User: The target is very short patch repair endonuclease from a Chloroflexota bacterium.

Target sequence: MSSVKSRDTTPELSVRSAIHRMGFRYSLHDRGLAGTPDIVLNRLRKVIFVNGCFWHQHTDCAAADRPKSNREFWDNKLDENIHRDQRNLEILLSDGWDALTVWECEIGNKDKLATKLLGFIDARQELD

Starting minibinder: QPEPEDSRSARRLEREMWRVRDEYRRARRRARRSGSSEGSSRLDRLEELMMQMFQREDDRQEAQDRRNAEAARARRARRRRRNQ

Structure prediction before any mutation:
């Protein structure tokens, strides 16, 4: 028996698998949702972003260390990406969505990931 | 609901970005240990690929953000008319 190994699987696929195993239905990106969230739980009005630690600059994470060369390029692009993430989150929240970010470094511990996901899915939104 | 073709291409690019970033990190560790010019040249090539991939993804995200912002404004305008 052979299967795709976890080392070749994107963090998004790992999170989708976890949500599926929990018995929740999710849909592809909804048109018009800020940031084009990776996973949309429409009935719950919740979204999940699955972010690379480098590309989205996970705070206090070694995987987010920036290259020493081409500093102007990296600082400009990565800082703008941080700002884009912030803007998109604000739009989602103002539209009544709840949002969770799952980082690539968090997918390796399956029990902890499941706890984080279930805690988010079960949480009540203040504006419900 | 079926995904648009652009979304499918974005997922392929995202997977490639993860792979290249991981390879870059490994190459950086090897270059520190050996100090060879071959290791430095490979690291430079990987960084250039990452920069190109980031630029493509950044352009795609900006286009999508514009579409999403337009849709959100339309939804808010409809709500305001309904509440009058």
């Amino acid at each position: 028996m052979s299967s795709v190994k976890s080392r070749d699987t994107t963090p998004e696929l790992s999170v989708r698998s976890a949500i599926h195993r929990m018995g929740f239905r999710y849909s592809l990106h909804d048109r018009g949702l800020a940031g084009t969230p990776d996973i949309v739980l429409n009935r719950l009005r919740k979204v999940i972003f699955v972010n690379g630690c480098f590309w989205h600059q996970h705070t206090d994470c070694a995987a987010a260390d920036r290259p020493k060369s081409n500093r102007e390029f990296w600082d400009n692009k990565l800082d703008e990406n941080i700002h884009r993430d912030q803007r998109n989150l604000e739009i989602l929240l103002s539209d009544g969505w709840d949002a969770l970010t799952v980082w690539e470094c968090e997918i390796g511990n399956k029990d902890k990931l499941a706890t984080k996901l279930l805690g988010f899915i079960d949480a009540r939104q203040e504006l419900d | 609901q079926p995904e648009p073709e652009d979304s499918r291409s974005a997922r392929r690019l995202e997977r490639e970005m993860w792979r290249v970033r991981d390879e870059y990190r490994r190459a950086r560790r090897r270059a520190r240990r050996s100090g060879s010019s071959e290791g430095s040249s490979r690291l430079d090539r990987l960084e250039e690929l990452m920069m190109q991939m980031f630029q493509r993804e950044d352009d795609r995200q900006e286009a999508q953000d514009r579409r999403n912002a337009e849709a959100a404004r339309a939804r808010r305008a409809r709500r305001r008319r309904r509440n009058q």

All structures and outcomes here come from a computer model, so they are plausible predictions that no experiment has checked.

What happens with the binder swaps Glu47Gln and Met51Glu?

Advisor: Computed binding goes down sharply, so the starting design remains the current lead. Glu47 hydrogen-bonds to the target's Ser69, Asn70 and Trp74, while Met51 rests against its Asn70, Phe73 and Trp74. The model cannot place the mutant reliably. A charge beside those aromatic rings could be costly, though either swap may be responsible.

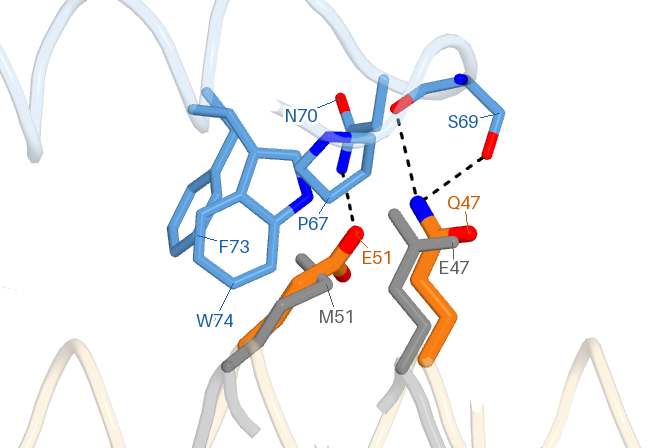
Glu47Gln and Met51Glu near the target's Ser69, Asn70, Phe73 and Trp74, with old side chains gray, new ones orange and target residues blue. These views use one predicted model apiece and draw its polar contacts as dashes; the text follows the consensus of the predictions, so the two can differ.

User: How about Arg15Lys with Met17Gln?

Advisor: This mutant also sends computed binding far down. In the binder's first helix, Arg15 touches the target's Thr10, whereas lysine finds no lasting partner. Gln17 still meets the target's Trp55, but a polar amide may suit that ring less than methionine does.

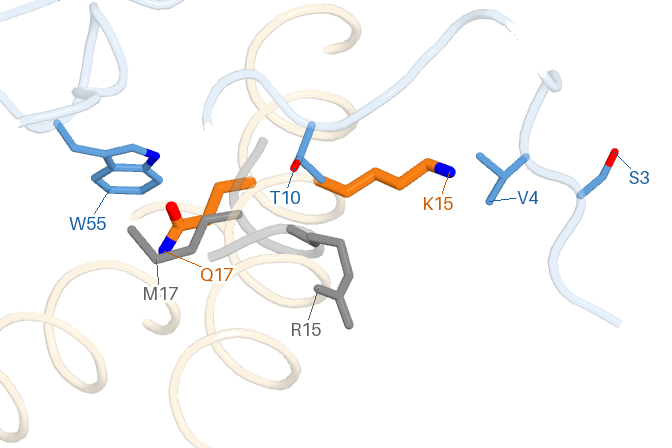
Arg15Lys and Met17Gln with the target's Thr10 and Trp55.

User: What do Trp18Tyr and Glu47Ile do?

Advisor: They bring a large drop in computed binding. Trp18 lies against the target's Pro11, Asn51, Gly52 and Glu104, a surface that tyrosine's smaller ring might cover less well. Isoleucine cannot make Glu47's hydrogen bonds either. With no dependable model of the complex, both explanations are tentative.

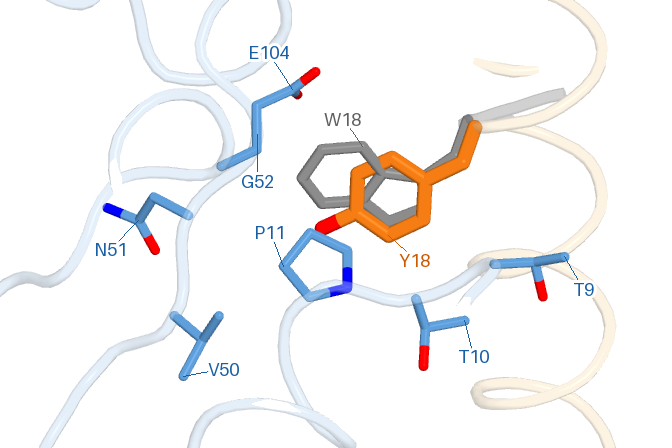
Trp18Tyr among the target's Pro11, Asn51, Gly52 and Glu104.

User: And Tyr24Phe with Glu62Arg?

Advisor: Computed binding goes down. Phe24 keeps tyrosine's contact with the target's Pro67. In the second helix, Glu62 forms a salt bridge with the target's Arg84; arginine pairs with the target's Glu80 instead, but sits close to Arg84. That repulsion may outweigh the new bridge.

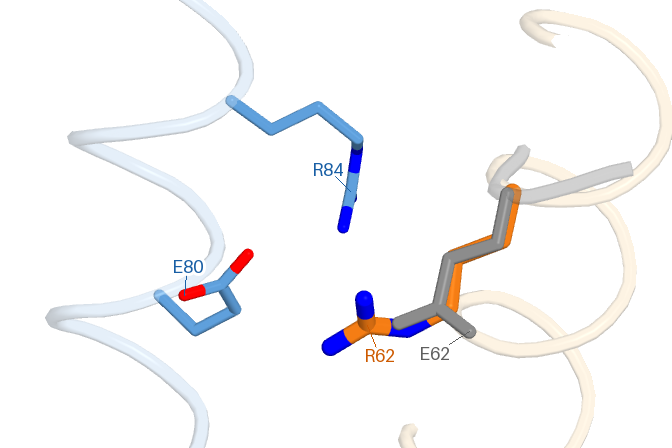
Glu62Arg with the target's Glu80 and Arg84.

User: What if Met51Glu is paired with Asp65Met?

Advisor: Computed binding falls steeply. Met51's greasy side chain again becomes an acid, and methionine cannot replace Asp65's salt bridge to the target's Arg84. The mutant's position on the target is too uncertain to show which matters more.

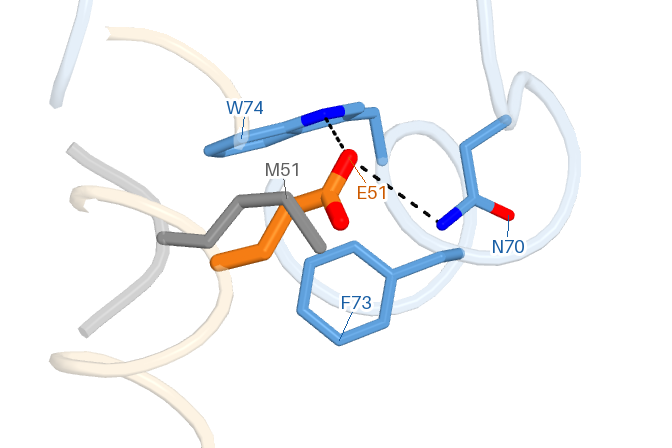
Met51Glu beside the target's Asn70, Phe73 and Trp74.

User: How does Asp65Met fare with Glu47Tyr?

Advisor: Down goes computed binding, again by a wide margin. Besides removing the acid that faces the target's Arg84, this mutant puts a bulky ring where Glu47 fits among the target's Pro67, Ser69, Asn70 and Trp74. Crowding is possible, but no trustworthy arrangement emerges to confirm it.

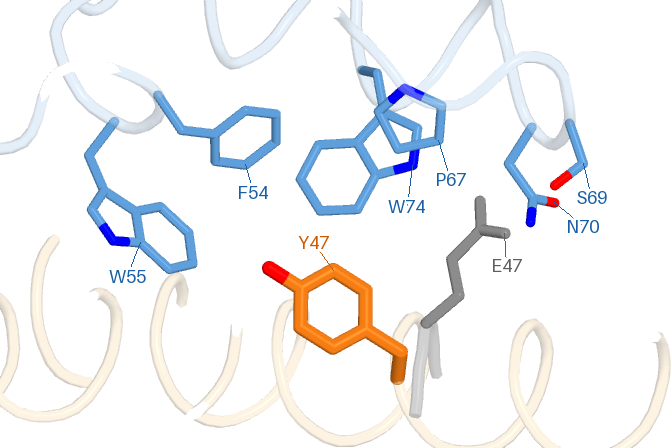
Glu47Tyr, laid onto the earlier design's pose, near the target's Pro67, Ser69, Asn70 and Trp74.

User: What about Glu62Leu and Asn68Asp?

Advisor: The pair lowers computed binding. Leu62 only grazes the target's Arg84, so that salt bridge is gone. Asn68 hydrogen-bonds to the target's Thr36 and the backbone of its Gly32 and Leu33, while aspartate holds no stable contact there. Its charge may be a poor match for this loop.

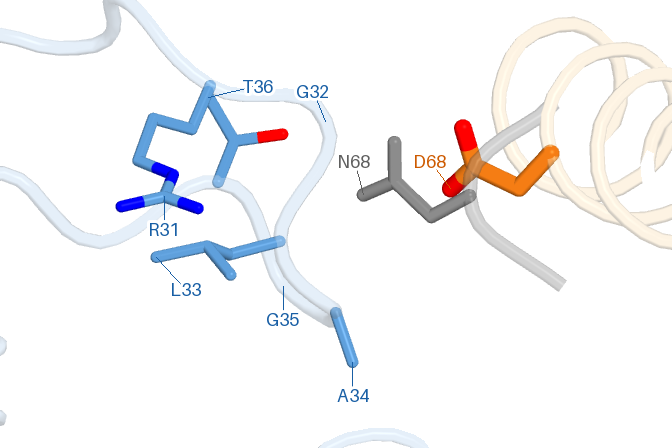
Asn68Asp by the target's Gly32, Leu33 and Thr36.

User: What comes of Glu47Asn with Asn68Val?

Advisor: Computed binding stays about level, and the starting design is still the current lead. Asn47 keeps hydrogen bonds to the target's Ser69, Asn70 and Trp74, suggesting that this site does not strictly need a charge. Val68 trades asparagine's hydrogen bonds for nonpolar contact with the target's Leu33 and Ala34.

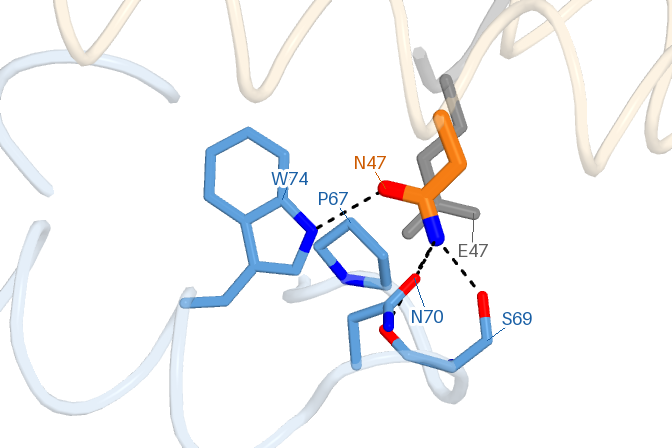
Glu47Asn with the target's Pro67, Ser69, Asn70 and Trp74.

User: And Arg28Ser with Phe54His?

Advisor: That mutant takes computed binding down. Arg28 only brushes the target's Arg66, and serine has no regular contact. The binder's Phe54 nestles against the target's Trp55, Lys77, Leu78 and Asn81, whereas histidine reaches just Trp55 and Trp74. A more polar ring probably suits this largely hydrophobic patch less.

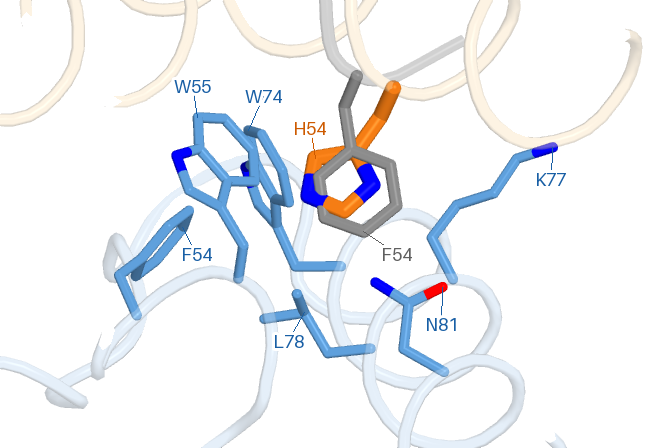
The binder's Phe54His near the target's Trp55, Trp74, Lys77, Leu78 and Asn81.

User: What happens when Glu47Asn comes with Asp65Arg?

Advisor: There is a steep fall in computed binding, and the model settles on no clear complex. Since Asn47 is tolerated alongside Val68, suspicion falls on Arg65, which puts a positive charge where aspartate pairs with the target's Arg84.

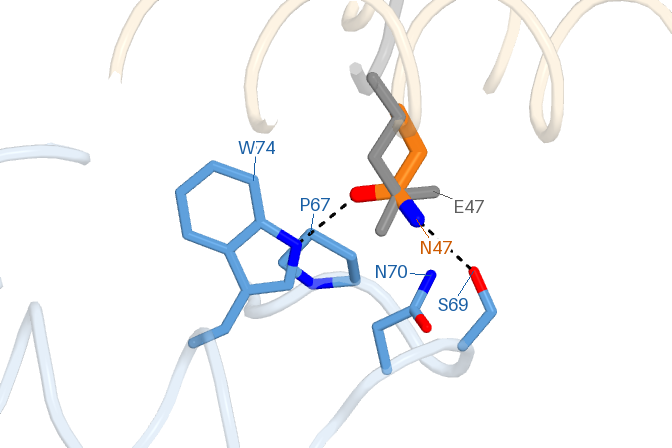
Glu47Asn near the target's Ser69, Asn70 and Trp74.

User: How about Met51Ala and Ala74Arg?

Advisor: Computed binding goes down a long way. The binder's Ala74 has no persistent target contact to lose, but alanine at 51 is probably too short to cover the target's Phe73 and Trp74. The mutant cannot be positioned with confidence, and the added arginine may contribute too.

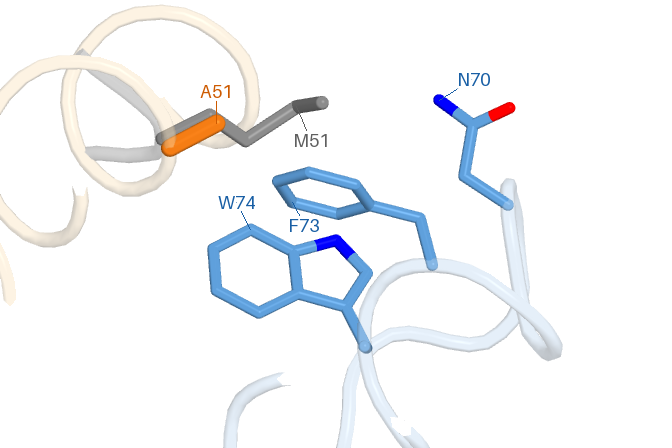
Met51Ala beside the target's Asn70, Phe73 and Trp74.

User: What do Phe54Leu and Asn68Val do together?

Advisor: Computed binding goes up, and this mutant becomes the current lead. Leu54 sits against the target's Trp55, Trp74 and Lys77, giving up phenylalanine's contacts with Leu78 and Asn81. Val68 touches the target's Ala34, and the binder's Gln64 gains a hydrogen bond to the backbone of the target's Arg31. Leucine may fit between the tryptophans while staying hydrophobic, unlike histidine, but neither swap appears alone, so the credit is shared.

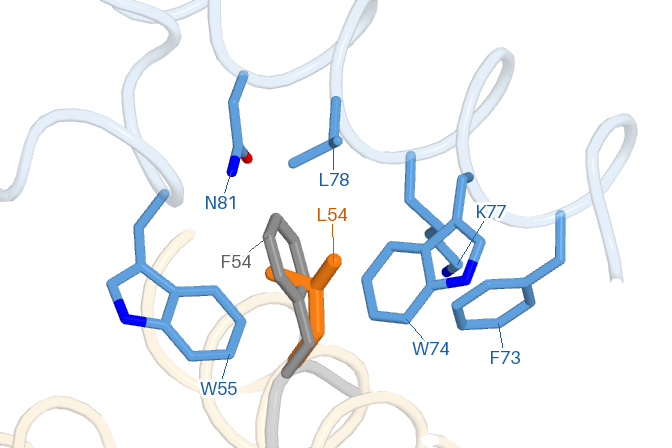
The binder's Phe54Leu among the target's Trp55, Trp74, Lys77 and Leu78.

User: Building on that lead, what about Tyr24Lys and Asp65Lys?

Advisor: Computed binding drops heavily. The binder adopts a different pose, in which neither lysine keeps a target contact. Losing Tyr24's ring against the target's Pro67 and reversing the charge that faces its Arg84 could both destabilize the earlier arrangement.

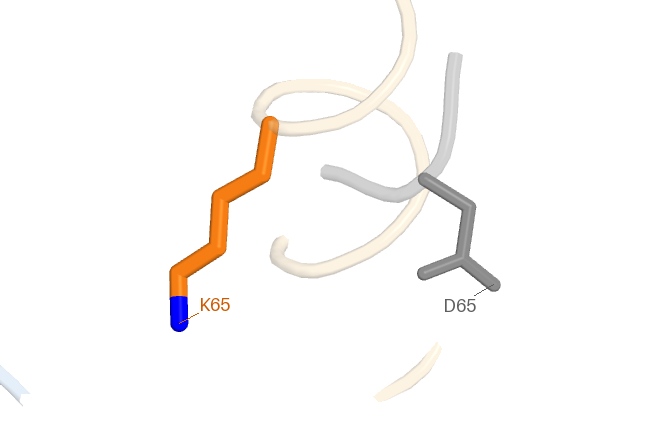
Asp65Lys, with the old binder laid onto the new pose and no target residue close enough to draw.

User: And Glu14Trp with Arg67Trp?

Advisor: Computed binding is essentially unchanged, so neither swap is kept. Glu14 lies near the target's acidic Glu12 and Asp38, and Arg67 near its Arg31. The swaps remove these like-charge pairings, with Trp14 meeting the target's Trp55 and His56, and Trp67 skimming its Arg31 and Gly32. The contacts do not explain why this brings no gain.

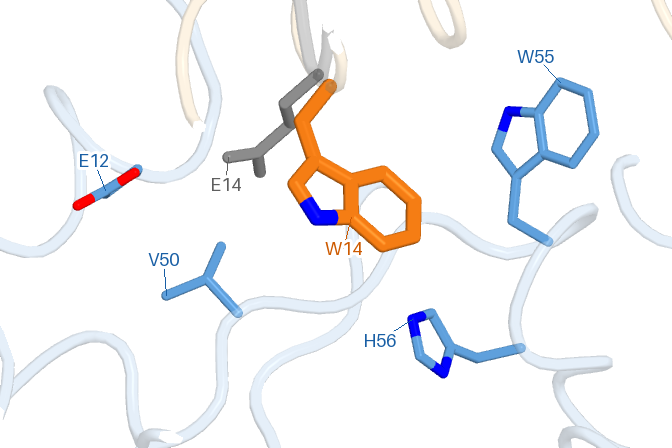
Glu14Trp with the target's Glu12, Trp55 and His56.

User: What is the effect of Arg25Glu and Met51Gln?

Advisor: A decline in computed binding. Arg25 sits near the target's Arg7, yet glutamate forms no lasting contact in its place. Gln51 still touches the target's Phe73 and Trp74 but loses Asn70. As with glutamate and alanine there, the likely problem is giving up a long nonpolar side chain.

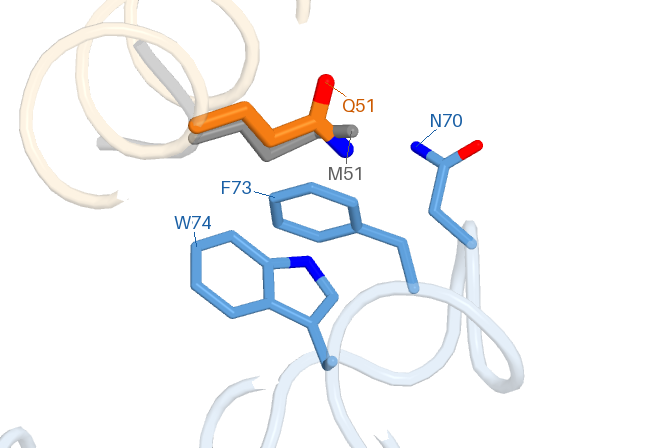
Met51Gln with the target's Asn70, Phe73 and Trp74.

User: How do Pro4Glu and Arg28Leu fare?

Advisor: With these, computed binding goes up, and both join the current lead. Position 4 has no sustained target contact before or after, and Leu28 loses arginine's faint touch on the target's Asp65. The binder's Arg15 gains contact with the target's Arg7, but the contacts offer little explanation. Glutamate and leucine both suit helices, so an effect on the binder's first helix is possible.

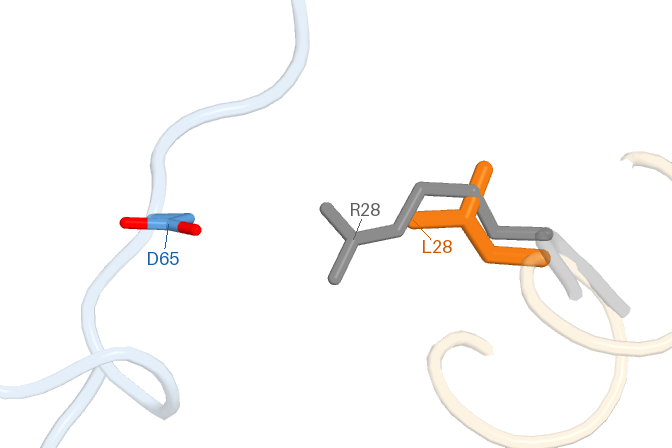
Arg28Leu with the target's Asp65.

User: From there, what about Met17Gln and Glu47Leu?

Advisor: Computed binding goes down greatly, and the mutant has no reliable placement. Met17 lies against the target's Trp55 and hydrogen-bonds to it through its own backbone. Glutamine may disturb that fit, while leucine cannot reproduce Glu47's hydrogen bonds.

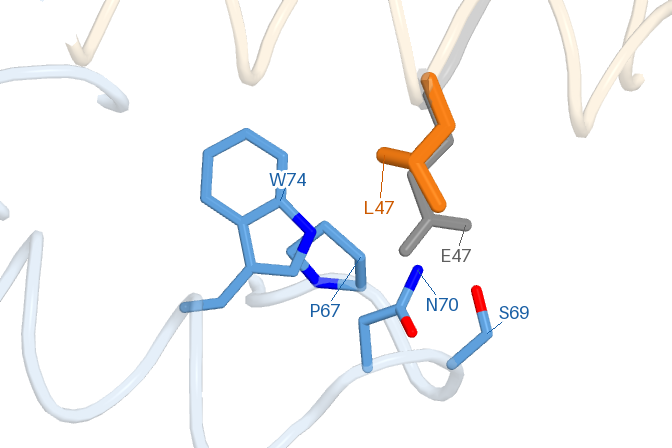
Glu47Leu near the target's Pro67, Ser69, Asn70 and Trp74.

User: And Met17Gln with Met51Glu?

Advisor: The loss in computed binding is large. Both methionines cover aromatic target residues, Trp55 for Met17 and Phe73 and Trp74 for Met51. Polar replacements plausibly weaken that hydrophobic contact, though the modelled complex is too uncertain to show how.

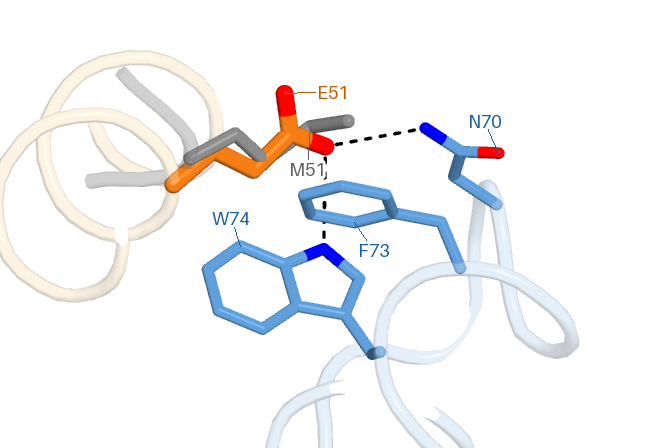
Met51Glu by the target's Asn70, Phe73 and Trp74.

User: What happens with Arg21Leu and Glu47Leu?

Advisor: Computed binding goes down, so the current lead stands. Leu21 keeps contact with the target's Phe54 and Trp55 but loses arginine's hydrogen bonds to the backbone of its Ala63 and Asp65. Leu47 likewise stays against the target's Pro67 and Trp74 without hydrogen bonding. The binder's Arg25 picks up bonds to the target's Ala63 and Glu104, apparently too little to compensate.

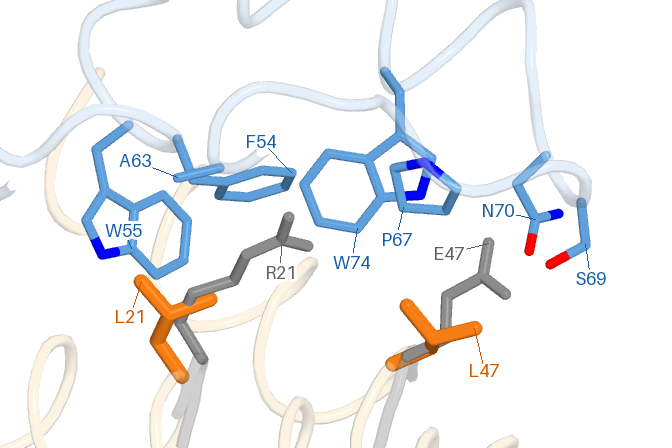
Glu47Leu and Arg21Leu with the target's Phe54, Trp55, Ala63, Pro67 and Trp74.

User: Which design is best overall, and what does this target want?

Advisor: The best carries Pro4Glu, Arg28Leu, Phe54Leu and Asn68Val. Its computed binding is far above the start's, and its interface is modelled with confidence.

Final sequence: QPEEEDSRSARRLEREMWRVRDEYRRALRRARRSGSSEGSSRLDRLEELMMQMLQREDDRQEAQDRRVAEAARARRARRRRRNQ

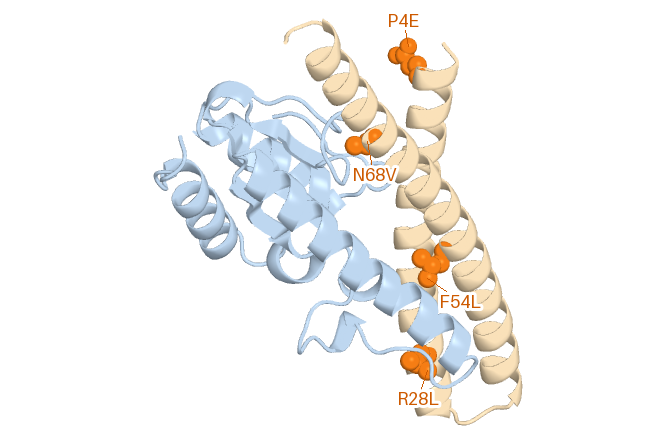
The whole final complex, with the target pale blue, the binder pale orange and side chains that differ from the start as orange spheres.

Swaps come in pairs, so individual preferences are inferences. The predictions favor a hydrophobic center, with the binder's Met17, Met50, Met51 and Leu54 covering the target's Trp55, Phe73 and Trp74. Beside it, binder Trp18 meets the surface around the target's Pro11, and binder Tyr24 offers a ring to its Pro67.

Around that center, they favor specific polar partners. Binder position 47 suits glutamate or asparagine, bonding to the target's Ser69, Asn70 and Trp74, and binder Arg21 reaches the target's backbone. The acids Asp58 and Asp65 on the binder pair with the target's Arg84, with Asp58 also reaching Lys77. At the edge, position 68 accepts valine.

The predictions argue against polar replacements at binder positions 17, 51 and 54, a short side chain at 51, hydrophobic ones at 47, and neutralizing or reversing the acids at 62 and 65.